# An antibody Fv against a phage tail assembly protein from Gammaproteobacteria

Target sequence: MSSIEVELQHPISIDGAQVKILRLRRPKVRDMLGVEQGARSDAEKEIQLFANLCEVTPEQLLDLDMADYAKLQKAYQDFLS

Starting Fv, numbered sequentially along each chain: VH: EVKLLESGPGLVQPSQTLSLTCTVSGFSLDEYNVSWVRQPPGKGLEWIAAITPVGDKNYNSALKSRLSINRDTSKSQVFLKMNSLQTEDTAIYFCTRFTQKEKRDYWGPGTMVTVSS VL: DIQMTQSPPSLSASLGDKVTITCQASQDIRKYVAWYQQKPGKAPRQLIRYTSELALGTPSRFSGSGSGRDFSFSISNVASEDIASYYCLQYKNFRTFGAGTKLEIK

Backbone model:
């Protein structure tokens, strides 16, 4: 499975488009390396990682409802198992 | 190399349906939002429709009842249909790709559509 | 729907001037504003996005600022190649262009 589609209970706007589904691609080691820079907190690193995997910016991901963010965390964990 | 190229009928009569095609290359429609923007001669830009990577459709609310956007991802084509054309729909029609996550956007050269008897 | 009120509609400047164009959104759009330059017969060119971030290839004499509802775009040291129409774009919810500003050099 190369990606998981995550349905949002609370849609957000990405680049002006109303988005009901975020597509989270399967993470690779290169994705983890890409978020190692700077003095970021663990939360900021996770947000940057998910933004990269969803092909959006971290700022756009900050508009998510926390319940929908939890769905992204679940989808990510499913790839690791 | 990312490219977008519009094609359309040029001249159309009022009340007919406009059919436009945007052919893209250098990227997958499964990865990028593509929009249609029009510009009447001598006037400003108007965004009219978009289709998302997952196939969700977005329309300008003033035009929504007349618009249909679709795609064929295997042919790298996005289609726009607009019903019940009027002379006010005369414009250059552009397709465009913009995402904030990248450092620039991309536009086609546009195609002129003239609605005239 | 989000409206973008752009002013002025036209603007005349001397070479080397600083010019400023404004857009006001009908509701809070945070920083989701882009600015476009368009020369006659050409597709628009994005100069700025996310209020102040320069798009690839944009000269540093172009700048943007603002947040919420009030946004500004400036050209420092105006040059003859800057003769064009300029448009703001909100992309917080759908997309809305401002009406445009035509820049002329006197």
């Amino acid at each position: 499975m190369s990606s998981i589609e995550v349905e949002l209970q609370h849609p957000i706007s990405i680049d002006g488009a109303q988005v009901k589904i975020l597509r989270l691609r399967r993470p690779k080691v290169r994705d983890m390396l890409g978020v190692e820079q700077g003095a970021r907190s663990d939360a900021e690193k996770e947000i940057q990682l998910f933004a990269n995997l969803c092909e959006v910016t971290p700022e756009q991901l900050l508009d998510l409802d926390m319940a929908d963010y939890a769905k992204l965390q679940k989808a990510y964990q499913d790839f690791l198992s | 190399e990312v490219k977008l190229l519009e094609s359309g009928p040029g001249l159309v009569q009022p009340s007919q349906t406009l059919s436009l095609t945007c052919t893209v290359s250098g990227f997958s429609l499964d990865e990028y939002n593509v929009s249609w923007v029009r510009q009447p001669p001598g006037k400003g830009l108007e965004w009219i429709a978009a289709i998302t990577p997952v196939g969700d459709k977005n329309y300008n609310s003033a035009l929504k009842s007349r618009l249909s956007i679709n795609r064929d991802t295997s042919k790298s084509q996005v289609f726009l249909k607009m019903n019940s054309l009027q002379t006010e729909d005369t414009a250059i029609y552009f397709c465009t790709r913009f995402t904030q996550k990248e450092k620039r956007d991309y536009w086609g050269p546009g195609t002129m559509v003239t609605v005239s008897s | 729907d989000i409206q973008m009120t752009q002013s002025p509609p036209s603007l005349s400047a001397s070479l080397g001037d600083k010019v400023t164009i404004t857009c006001q959104a009908s509701q809070d759009i945070r920083k989701y504003v882009a600015w476009y330059q368009q020369k006659p017969g050409k597709a628009p060119r994005q100069l700025i996005r996310y209020t102040s971030e320069l798009a690839l290839g944009t000269p540093s004499r172009f700048s943007g600022s603002g947040s919420g509802r009030d946004f500004s775009f400036s050209i420092s040291n105006v040059a003859s190649e800057d003769i064009a129409s300029y448009y703001c774009l909100q992309y917080k919810n759908f997309r809305t262009f401002g009406a445009g500003t035509k820049l002329e050099i006197k």

All structures and binding changes here were computed, and none was checked by measurement.

## 1. Heavy-chain F98->H / light-chain R30->Y

Heavy-chain F98->H / light-chain R30->Y was expected to reduce affinity, so the starting Fv remained the working design. In CDR-H3, histidine only grazed target D15, as phenylalanine had, while the CDR-L1 tyrosine gave up arginine's salt bridge to target D63. Heavy-chain T99 lost its hydrogen bond to D15, and heavy-chain N33 gained one to the target I14 backbone. Neither change could be blamed alone.

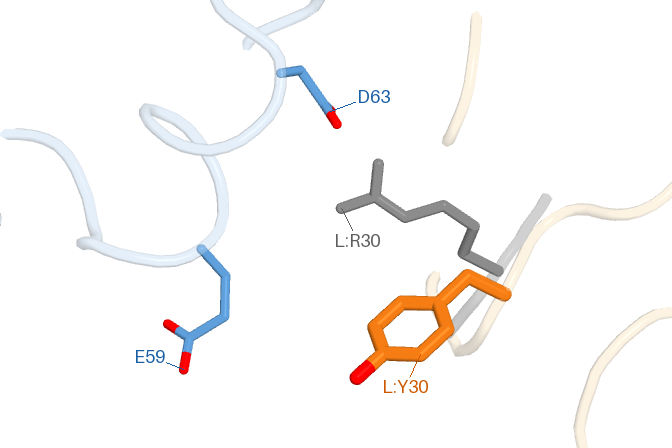
Light-chain R30->Y near target E59 and D63, with the old side chain gray, the new one orange and target residues blue. Dashes in these pictures mark polar contacts in a single prediction; the description keeps to bonds found in a majority of the models.

## 2. Heavy-chain F98->P

With heavy-chain F98->P alone, computed binding went down sharply, and the mutant was dropped. Proline packed against target D15 and the N33 bond to I14 reappeared, but neighboring T99 again lost its bond to D15. Proline's constrained backbone may have distorted CDR-H3.

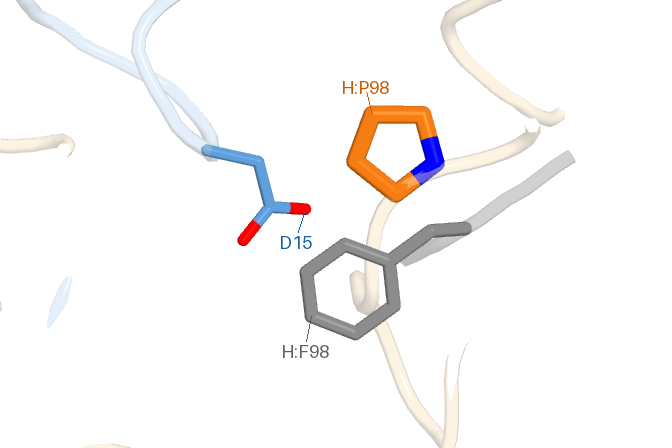
Heavy-chain F98->P beside target D15.

## 3. Light-chain F94->Y

Light-chain F94->Y left predicted affinity about level and was not kept. Either CDR-L3 ring lay against target Q18, with the main chain hydrogen-bonded to that of target G16. The added hydroxyl found no target partner.

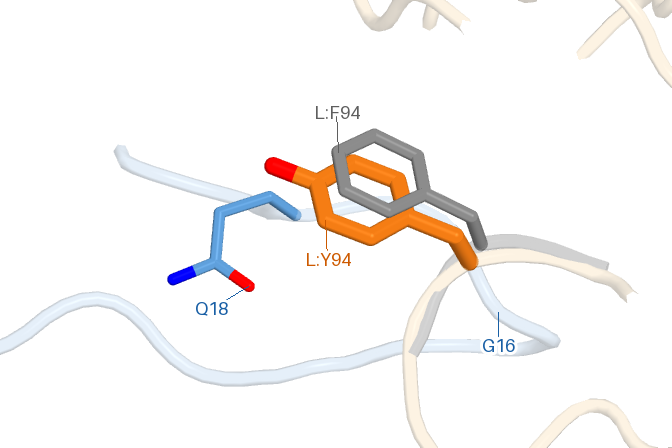
Light-chain F94->Y with target G16 and Q18.

## 4. Light-chain R95->V

Light-chain R95->V was expected to enhance affinity and entered the working design. Arginine in CDR-L3 had hydrogen-bonded to the target D15 backbone; valine packed against G16 instead. Heavy-chain F98 now rested on D15, while heavy-chain N33 bonded to the I14 backbone and the light-chain Y91 backbone to target S13. A compact side chain probably let both chains settle around this target loop.

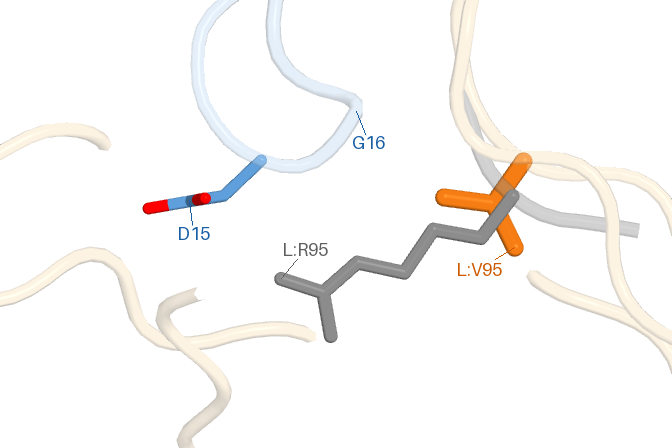
Light-chain R95->V against target D15 and G16.

## 5. Heavy-chain D30->Y / N33->Q

Computed binding went up with heavy-chain D30->Y / N33->Q, and both CDR-H1 changes were carried forward. Tyrosine retained aspartate's main-chain hydrogen bond to target R23 and added packing and side-chain hydrogen bonding there. The longer amide at 33 bonded to the target backbone at D15 rather than I14. This mutant could not separate their contributions.

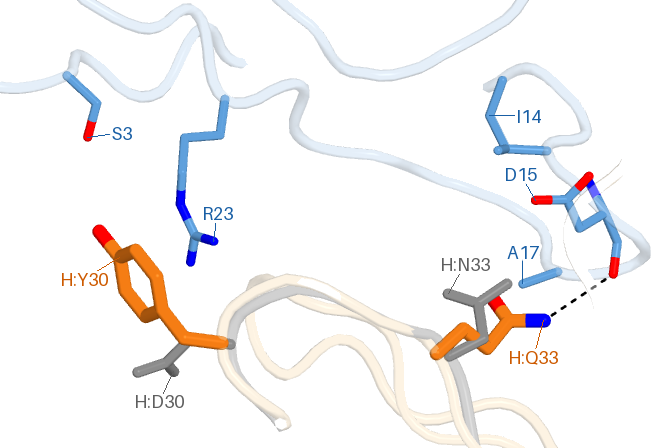
Heavy-chain D30->Y / N33->Q among target S3, I14, D15, A17 and R23.

## 6. Light-chain Y50->Q

Light-chain Y50->Q was computed to be roughly neutral, so tyrosine stayed. In this comparison, both CDR-L2 side chains only brushed target E59. Light-chain K31 gained a salt bridge to E59 and heavy-chain D56 a hydrogen bond to the target I21 backbone, without a net predicted benefit.

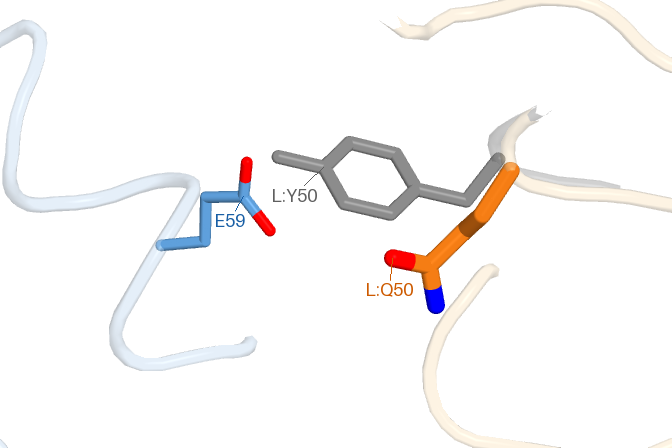
Light-chain Y50->Q near target E59.

## 7. Heavy-chain Y30->F

Heavy-chain Y30->F was expected neither to help nor to hurt and was set aside. Without the hydroxyl, side-chain hydrogen bonding and packing with target R23 disappeared, leaving the main-chain bond. Those extra contacts apparently contributed little.

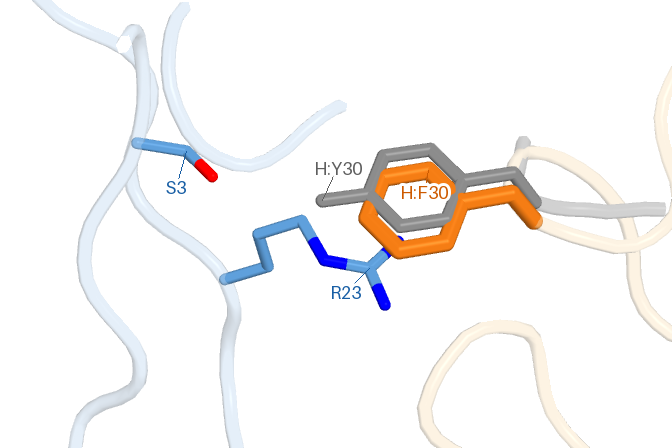
Heavy-chain Y30->F with target S3 and R23.

## 8. Heavy-chain D56->E

Heavy-chain D56->E was computed to be favorable and joined the working design. The CDR-H2 aspartate had hydrogen-bonded to the backbone of target K20. Glutamate bonded to the backbone at both K20 and I21 and packed along V19, K20 and I21. With the charge unchanged, the gain likely came from the extra methylene, which could bring the carboxylate closer to the backbone amides.

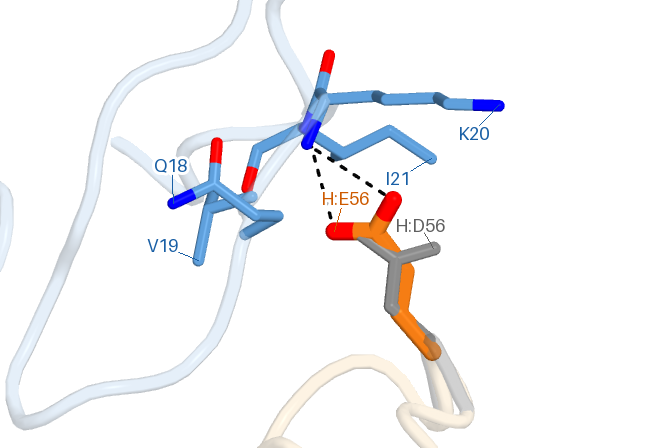
Heavy-chain D56->E alongside target Q18, V19, K20 and I21.

## 9. Light-chain K92->L / N93->S

Predicted affinity hardly moved with light-chain K92->L / N93->S, and the pair was not adopted. Position 92 in CDR-L3 held target S13 through its main chain, which leucine did equally well. Serine lost asparagine's hydrogen bond to target Q18 and only skimmed S13, G16 and Q18. Both positions looked tolerant, though opposing effects could have canceled.

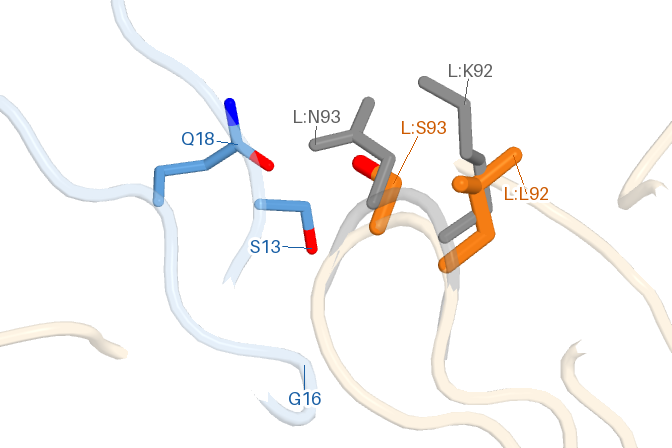
Light-chain K92->L / N93->S near target S13, G16 and Q18.

## 10. Heavy-chain Q33->L

Heavy-chain Q33->L was neither superior nor inferior by the score, and glutamine remained. Leucine could not hydrogen-bond to the target D15 backbone and lay only loosely near I14 and A17. The glutamine bond therefore seemed dispensable.

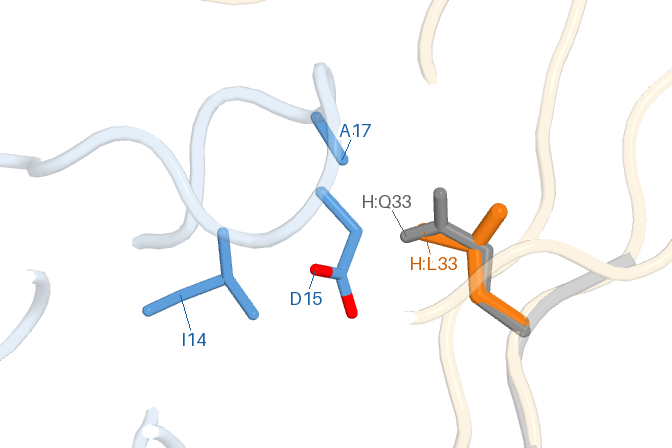
Heavy-chain Q33->L with target I14, D15 and A17.

## 11. Light-chain R30->N

Computed binding held steady with light-chain R30->N, which was not retained. The short, neutral asparagine scarcely reached target D63, so the salt bridge was lost. That suggested the first mutant had suffered from its histidine or from tyrosine itself, rather than the missing charge, although the background had since changed.

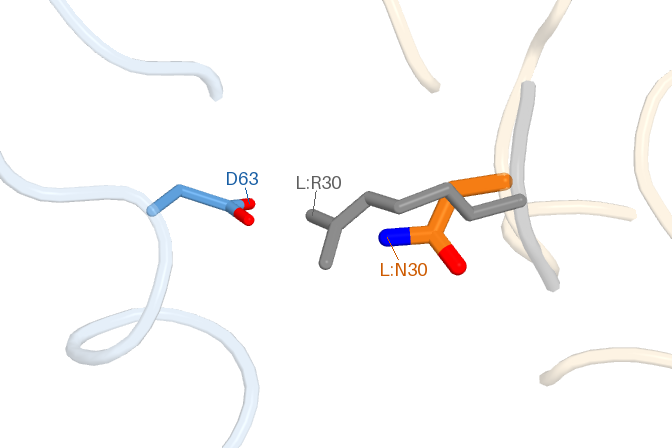
Light-chain R30->N opposite target D63.

## 12. Heavy-chain Y30->D

The reversion heavy-chain Y30->D was expected to leave affinity much the same, and tyrosine was kept. As with phenylalanine, only the main-chain bond to target R23 survived. This pointed toward N33->Q as the source of the fifth mutant's gain, but leucine had also served at 33 and E56 was now present, so the attribution stayed uncertain.

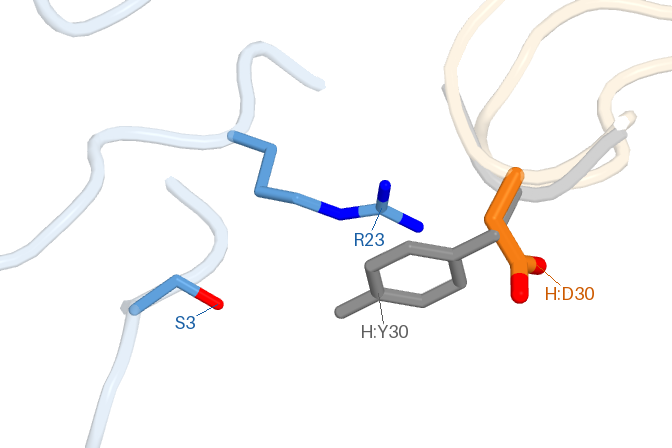
Heavy-chain Y30->D with target S3 and R23.

## 13. Light-chain V95->T

Light-chain V95->T made no clear difference to computed binding, so valine stayed. Threonine exchanged packing on target G16 for a hydrogen bond to its backbone, and heavy-chain F98 stopped packing on D15. Since the two residues share a small, branched shape, size appeared to matter more than polarity.

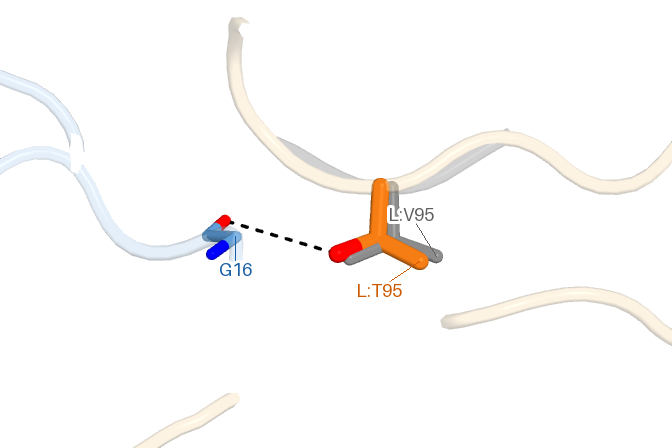
Light-chain V95->T beside target G16.

## 14. Light-chain Y50->F

Light-chain Y50->F was computed to be neither favorable nor unfavorable and was passed over. In these models, both rings packed against target E59. Together with the glutamine mutant, this implied that neither hydroxyl nor ring was essential.

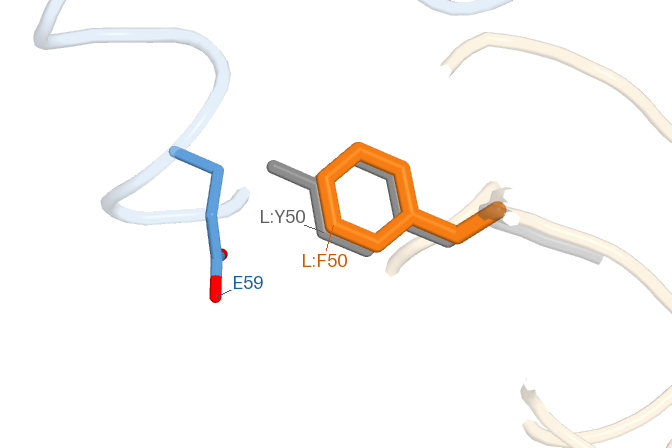
Light-chain Y50->F against target E59.

## 15. Heavy-chain V54->F

Heavy-chain V54->F was expected to hurt binding and was rejected. The CDR-H2 phenylalanine kept valine's packing on target I21 and R23 and extended it to E5. However, the heavy-chain P53 backbone lost its hydrogen bond to R23, and heavy-chain E56 lost both bonding and packing with I21. The bulky ring probably pushed the loop off the target strand.

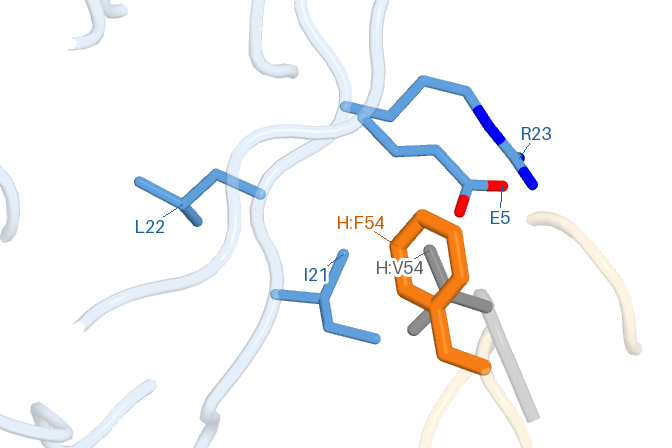
Heavy-chain V54->F among target E5, I21, L22 and R23.

## What the predictions favored against this target

The best design came from the eighth mutant, combining heavy-chain D30->Y / N33->Q / D56->E with light-chain R95->V. It was far superior to the start by the score, and its interface was predicted with confidence.

Final sequence: VH: EVKLLESGPGLVQPSQTLSLTCTVSGFSLYEYQVSWVRQPPGKGLEWIAAITPVGEKNYNSALKSRLSINRDTSKSQVFLKMNSLQTEDTAIYFCTRFTQKEKRDYWGPGTMVTVSS VL: DIQMTQSPPSLSASLGDKVTITCQASQDIRKYVAWYQQKPGKAPRQLIRYTSELALGTPSRFSGSGSGRDFSFSISNVASEDIASYYCLQYKNFVTFGAGTKLEIK

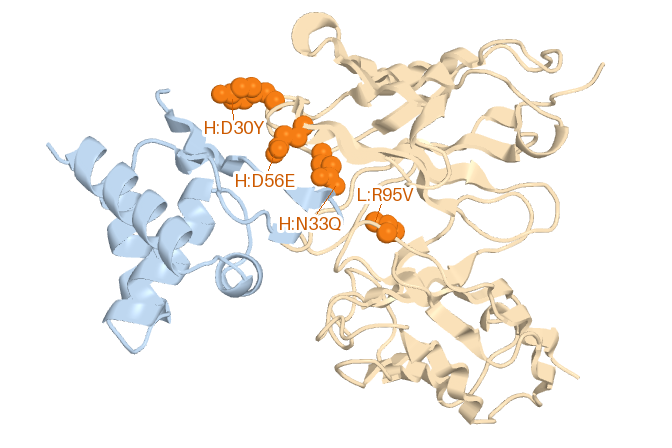
The whole final complex, with the target pale blue, the binder pale orange and side chains that differ from the start as orange spheres.

The modelled interface centered on target S13 through R23, with much of the hydrogen bonding involving main-chain atoms. Around target D15 and G16, the predictions favored valine or threonine at light-chain 95, with heavy-chain F98 retained and T99 bonded to D15. Along target V19 to R23, they favored glutamate's reach at heavy-chain 56 and a compact valine at 54. Heavy-chain N58, Q100 and K101, the last paired with target E55, also made contacts but were never varied.

Heavy-chain 30 and 33 and light-chain 50 and 92 to 94 tolerated the later substitutions or conservative swaps tested, and light-chain 30 accepted asparagine. The predictions argued against arginine at light-chain 95, a bulky ring at heavy-chain 54 and, most strongly, proline at heavy-chain 98.